# Fitting a helical minibinder to adenylate kinase

This site on adenylate kinase mixes greasy methionine, leucine and valine side chains with arginines and acidic residues. A binder has to cover the nonpolar surface without leaving charged groups cut off from both water and a partner. Ours is a 70-residue minibinder with three helices. Every structure and every effect on binding described here is computed, not measured.

Target sequence: MRLILLGVPGAGKGEQATRLSGKFSIPHVSTGELLRREMEEGTEVGRRISEFVNKGELVSDAVTQAILENRLREADCAAGFILDGFPRNLNQADFLQAALERMSAPVDVVLNIEVPDGTVIDRLAMRNRLDDAPETIRHRLKVYRKVTAPLVDYYDRAGILKRIDGDGTPEEVTQRILTCLARKA

Starting binder: QSPEELFLEILKGMQNKFYRKQFLKLLIKLREAEKNGDKEKADEYISQIIELLLEFMAVQGAEYKEKKQQ

Computed backbone of the complex, before any changes:
Amino acid sequence: MRLILLGVPGAGKGEQATRLSGKFSIPHVSTGELLRREMEEGTEVGRRISEFVNKGELVSDAVTQAILENRLREADCAAGFILDGFPRNLNQADFLQAALERMSAPVDVVLNIEVPDGTVIDRLAMRNRLDDAPETIRHRLKVYRKVTAPLVDYYDRAGILKRIDGDGTPEEVTQRILTCLARKA
Amino acid sequence: QSPEELFLEILKGMQNKFYRKQFLKLLIKLREAEKNGDKEKADEYISQIIELLLEFMAVQGAEYKEKKQQ
């Protein structure tokens, strides 16, 4: 089973990815954690990001694409995975589709965890993260709508998108996901 | 090169004013957490910086593709 989680910041993607990983015994693949690992290990990826600084802004998607493809080829991903934090734009989605086709490992379902903007603003404002000022939150939502939200139409046209009501407790949202996955199995 | 040194190099080349400002704020907080020996806070700030970087890179990639299509 190969899942992608979509949703605005504060929608609960990471929490649900952790819960689903435990339920299906498949890895939670987080691009944030992958990038962090690469930087801490001092690999080629870390050096590529440093070159980004020196050559302007031309290398942005290629770095995340390389670390993700390498991770998805590992043995523990053979039976499936839950992808969180990638794709974030249409170019990344095209790359992912091509990479998974080469691996004969197509995505089964894309789960869009939907939460009203007001709820997201409240959740982010109540977190103990120092730079979640309302102005910053509104900017992040604007960026999401411009760059990431078009992925919803992309995957809906591909026939693999499922919309999940993300309003509720983590347990309630997990049950909605599990019910959704069971209907189409 | 440490993750903090790498983040500083990225900041120096970052031209987008919004992301540069937020990146700098988080770097200052990371440095404070490290000086205080607060490993939990330091881990949290590193994660926030990386998420901000991934968001910025996604915006940059989308803008690059848009410009090529015009």

Each mutant is made from the current lead, the best design so far, and compared with it.

## L6R + I28S + Q60M + K67R

With L6R + I28S + Q60M + K67R, predicted affinity is far lower. In the starting binder, L6 on helix 1 rests against target M39 and G46, Q60 meets target F52, and I28 and K67 lack steady partners. The mutant cannot be placed reliably. Arginine may suit the greasy patch poorly, but the four swaps cannot be separated.

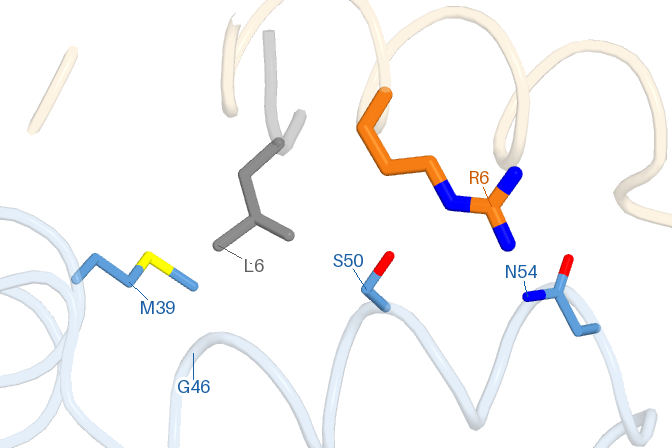
L6R overlaid on the earlier pose, with the old side chain gray, the new one orange and target M39, G46, S50 and N54 blue. Dashes in these pictures mark polar contacts in a single prediction; a bond that most other predictions lack is treated as absent in the text.

## A58F

A58F is inferior by the score. On helix 3, A58 touches target R88 and makes a backbone hydrogen bond with target N89. Phenylalanine also reaches target Y144, V147 and T148 but loses that bond, suggesting that its bulk disturbs a close fit.

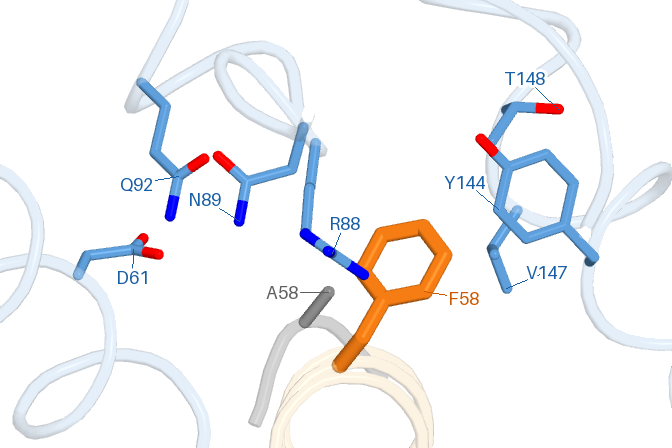
A58F among target D61, R88, N89, Q92, Y144, V147 and T148.

## I50V

I50V leaves predicted affinity about the same and is not kept. One carbon smaller, this helix 3 side chain lets go of target M39 but still covers G32, L35 and R36, which is apparently enough.

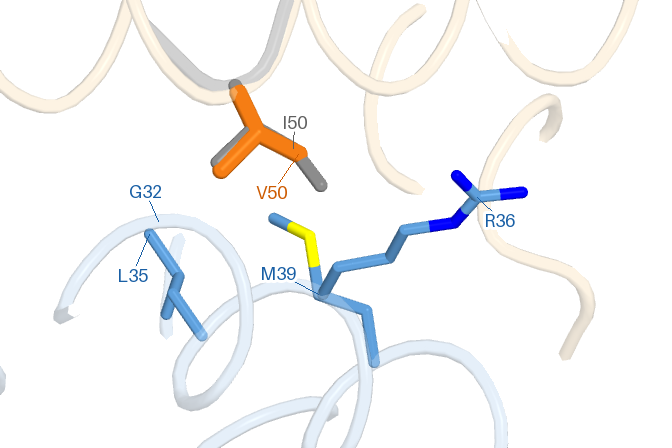
I50V beside target G32, L35, R36 and M39.

## I46M + L53A + E55Q + Y64I

The mutant I46M + L53A + E55Q + Y64I is far inferior by the score. In the current lead, I46, L53 and Y64 meet target R36, I49 and L58 respectively, while E55 only grazes the target. No dependable pose emerges after the swaps, perhaps because helix 3 gives up too much nonpolar surface.

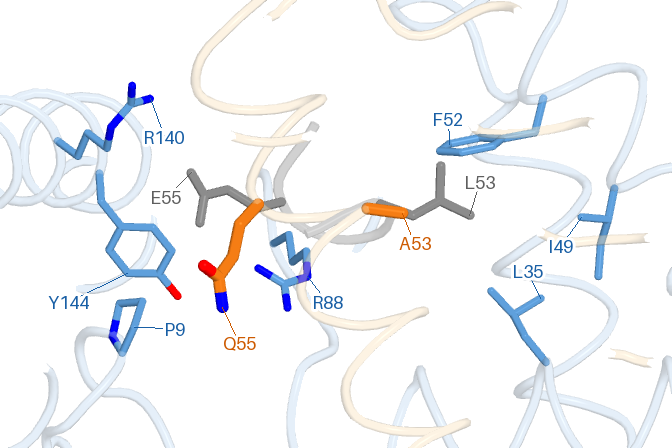
E55Q and L53A with target L35, I49, F52, R88, R140 and Y144.

## Q22V + S47D

Predicted affinity is higher with Q22V + S47D, which becomes the current lead. Binder position 22, on helix 2, only brushes target T136 before and after. On helix 3, serine's hydrogen bond to target R36 becomes an aspartate salt bridge. That charge pairing is the likelier explanation, though neither swap is tested alone.

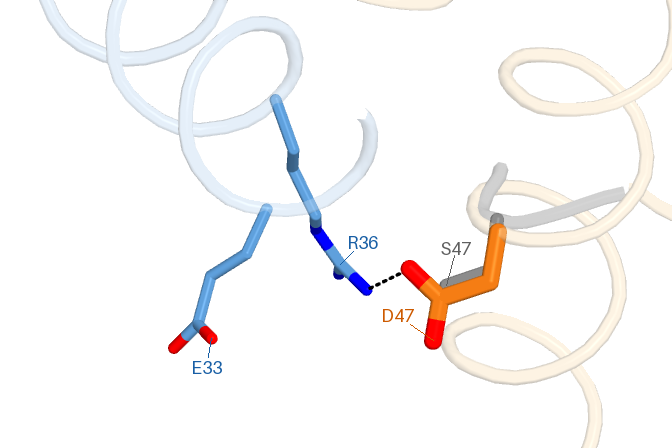
S47D beside target E33 and R36.

## Q48M

Q48M is about level by the score, so the current lead stays. Glutamine skims target loop residues N128 and L130, and methionine skims R129. Neither engages the loop enough, it seems, for polarity to matter.

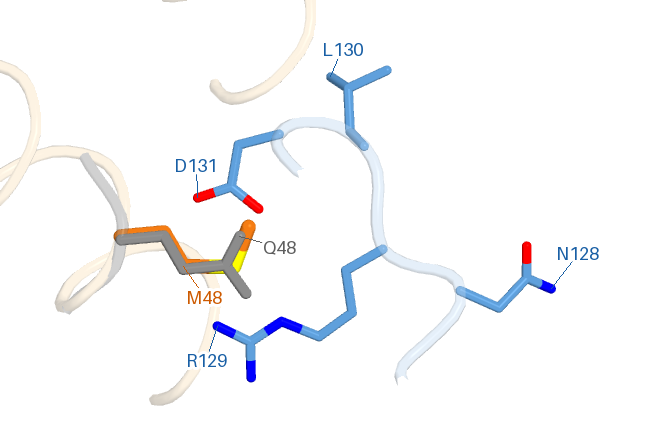
Q48M near target N128, R129, L130 and D131.

## L6K + E55H

L6K + E55H gives much lower predicted affinity. Lysine trades leucine's packing against target M39 and G46 for a hydrogen bond to the M39 backbone. Binder E55, which by now forms a salt bridge with target R140, becomes a histidine lying against target V143 and Y144. Either loss could be costly.

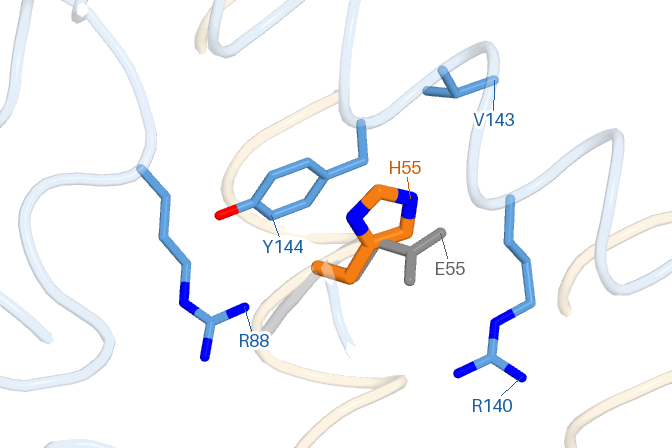
E55H among target R88, R140, V143 and Y144.

## D43S

Predicted affinity hardly moves with D43S, and the swap is dropped. This helix 3 position keeps its backbone hydrogen bond with target R36, while its salt bridge becomes another hydrogen bond. Binder D47 may already supply enough negative charge.

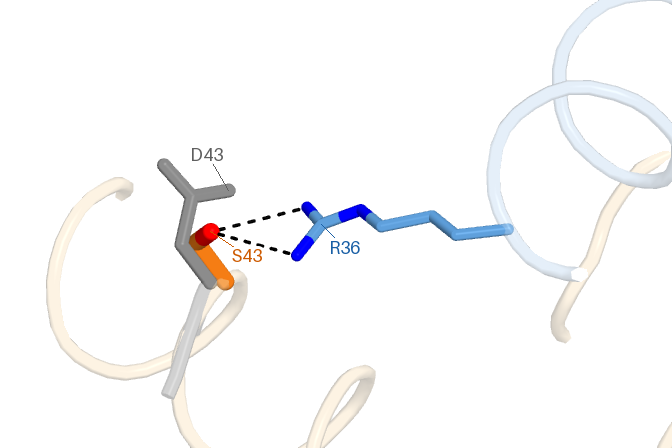
D43S beside target R36.

## I10Y + M14V + K41E + L53M

By the score, I10Y + M14V + K41E + L53M is far inferior. The binder shifts: position 10 moves from target S50 and V53 to N54 and K55, loop position 14 leaves target V53, and position 53 exchanges target I49 for F52 and V59. Binder E41 finds no stable partner. Reshaping three nonpolar side chains together probably spoils the fit.

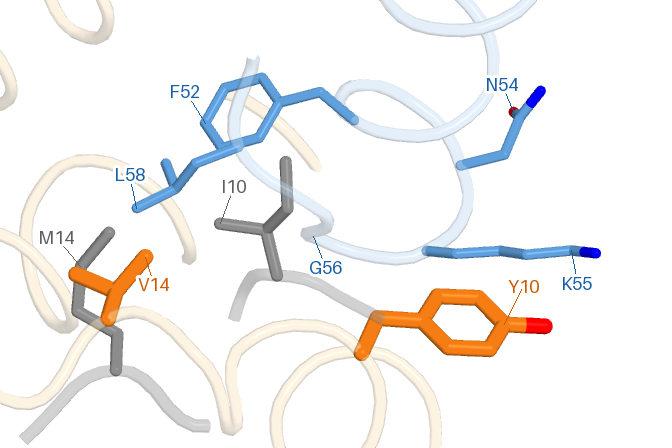
I10Y and M14V near target F52, N54, K55, G56 and L58, with the old binder overlaid on the new pose.

## K41D

K41D makes little difference to predicted affinity and is not retained. On helix 3, lysine sits near the similarly charged target R129, whereas aspartate forms a salt bridge with it. Binder M14 also loses touch with target V53, but the contacts do not clearly explain the tie.

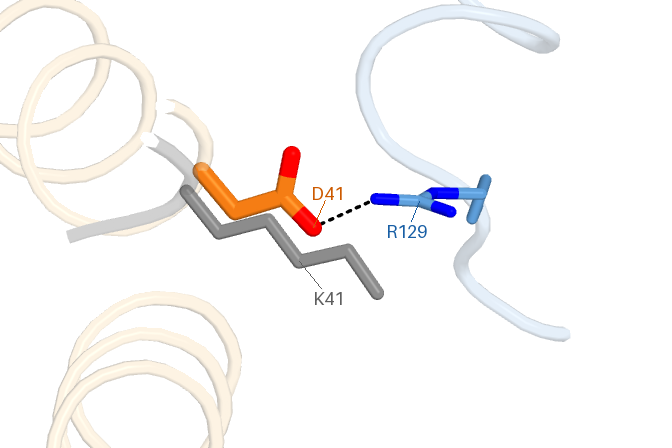
K41D beside target R129.

## I10V + K12E + I50V + F56Y

I10V + K12E + I50V + F56Y is superior by the score, and all four swaps carry forward. Binder V10 keeps target S50 but releases V53, which binder Y56 touches as phenylalanine did. Binder position 12 stays off the interface, and V50 again gives up target M39.

Nearby, binder L6 gains target R47 and I49, and binder E9 hydrogen-bonds to target S50. Smaller side chains may let helix 1 settle closer, but no single swap earns the credit, and I50V alone was neutral earlier.

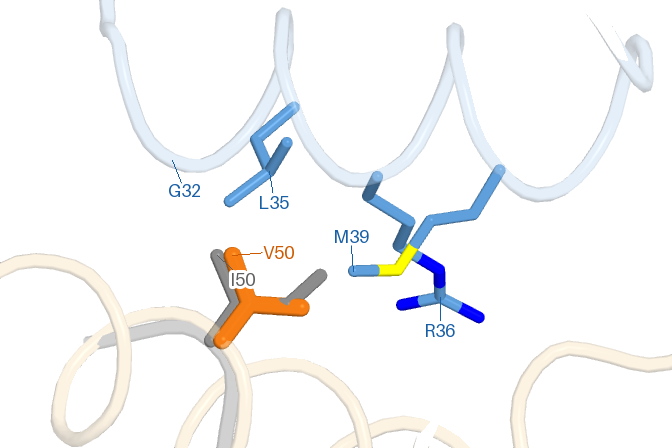
I50V with target G32, L35, R36 and M39.

## E9D

Predicted affinity is lower with E9D. Aspartate keeps the charge but loses the hydrogen bond to target S50, probably because it is one carbon shorter. The distant salt bridge between binder E66 and target K146 also disappears.

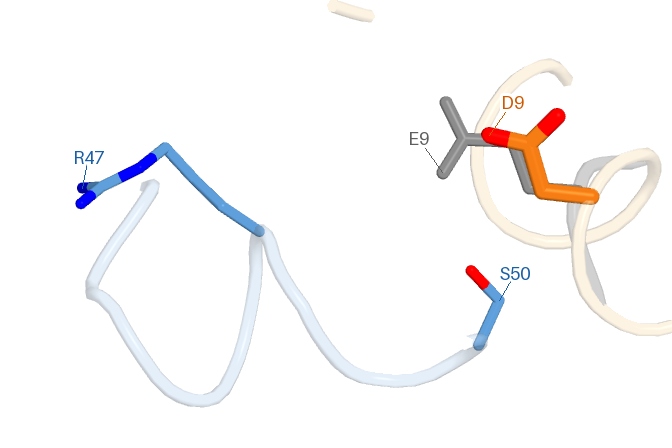
E9D near target R47 and S50.

## L6F + L53S

The pair L6F + L53S comes out far inferior by the score. Phenylalanine retains target M39 and I49 but loses G46 and R47. Serine abandons leucine's contacts with target L35 and V53. A small polar group probably covers that greasy surface poorly, though the rigid ring may share the blame.

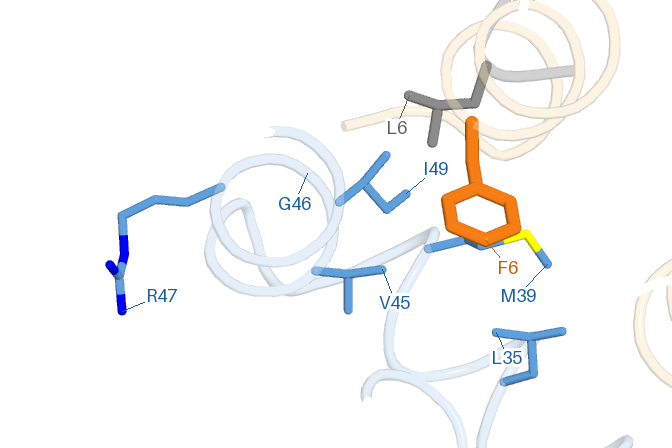
L6F among target L35, M39, V45, G46, R47 and I49.

## K29V + L53A + V59M + A62Y

For K29V + L53A + V59M + A62Y, predicted affinity is far lower. In the current lead, K29 and V59 make only glancing contacts, L53 covers target L35 and V53, and A62 meets target V147. The mutant's placement is uncertain, so a gap at binder position 53 and crowding at 62 are only possibilities.

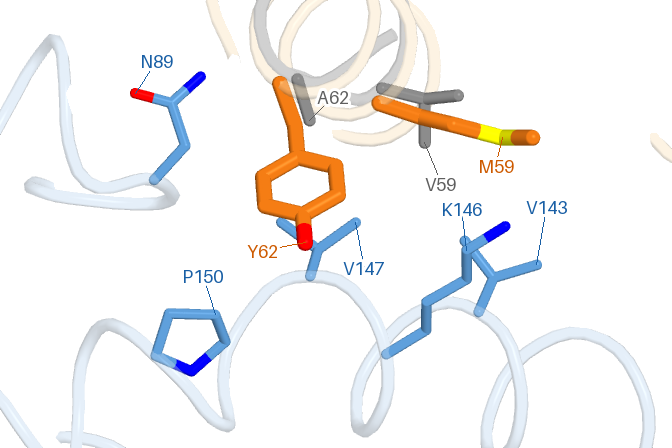
A62Y and V59M with target N89, V143, K146, V147 and P150.

## P3I

P3I has higher predicted affinity and becomes the current lead. Near the start of helix 1, proline only grazes target E40, while isoleucine lies against both M39 and E40. It plausibly extends the nonpolar cover that binder L6 and F7 give that methionine.

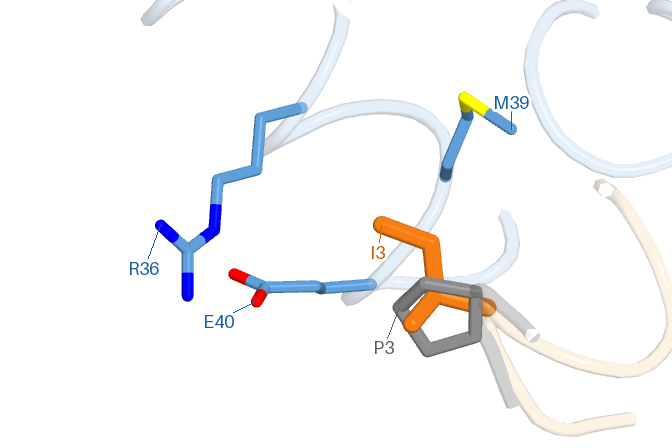
P3I beside target R36, M39 and E40.

## G61K

G61K is far inferior by the score. This helix 3 glycine lightly contacts target E57, D61 and N89, and with lysine no trustworthy pose is found. The nearby acids might welcome a positive charge, but there is probably no room for a long side chain.

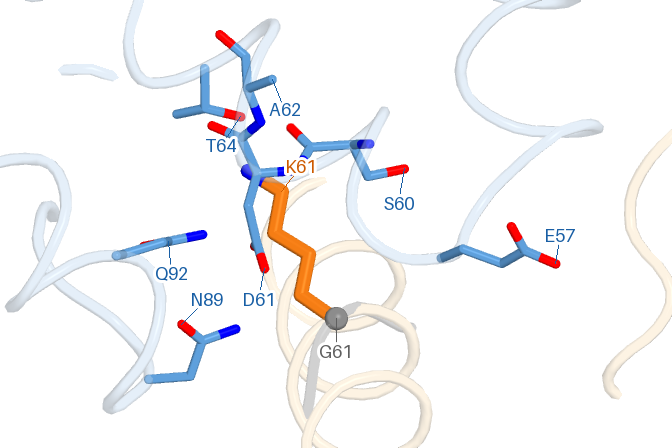
G61K overlaid on the earlier pose, near target E57, S60, D61, T64, N89 and Q92.

## V50D + K65S

V50D + K65S sends predicted affinity far lower. Aspartate forms a salt bridge with target R36 but loses L35, and the binder shifts. Serine forfeits lysine's salt bridge with target D94. That loss, or the cost of burying a charge, may outweigh the new pairing.

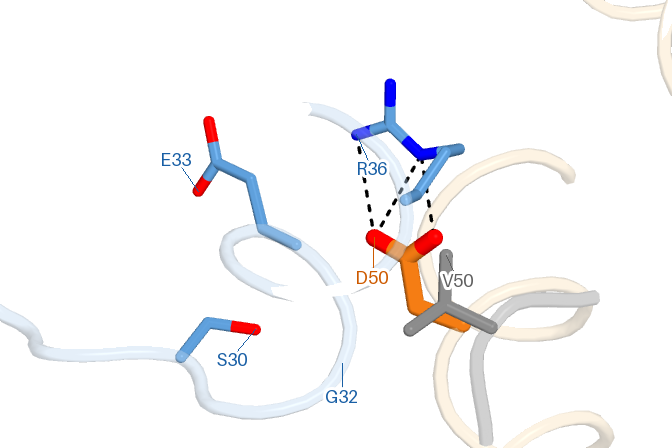
V50D near target S30, G32, E33 and R36, with the old binder overlaid on the new pose.

## P3I + I10V + K12E + Q22V + S47D + I50V + F56Y

The best design overall carries these seven swaps. Its predicted affinity is far higher than the starting binder's, and its interface is modelled with confidence.

Final binder: QSIEELFLEVLEGMQNKFYRKVFLKLLIKLREAEKNGDKEKADEYIDQIVELLLEYMAVQGAEYKEKKQQ

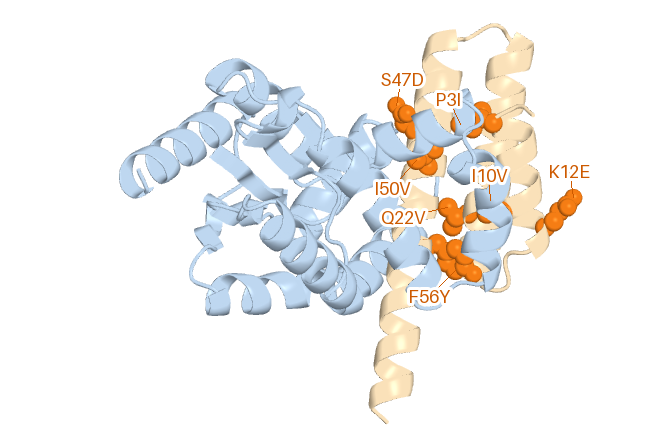
The final complex, with the target pale blue, the binder pale orange and side chains that differ from the start as orange spheres.

## What this target wants

The predictions favor aliphatic side chains over the target patch formed by L35, M39, I49 and V53. Binder I3, L6, V10, V50, L53 and L54 supply them, joined by F7, Y56 and M57. Every mutant altering binder L6 or L53 fares far worse, although each includes other swaps.

Around that core, they favor matched polar partners: binder D47 with target R36, and a glutamate at binder position 9 to reach target S50. In the final model, binder E51, E55, K65 and E66 also pair with target R88, R140, D94 and K146 respectively, though their separate contributions are untested. Binder positions 41, 43 and 48 tolerate the swaps tried, so an extra salt bridge is no guarantee of a gain.

The predictions argue against bulky replacements for binder A58 and G61, against shortening E9 and, less certainly, against putting charged or polar groups in the nonpolar core.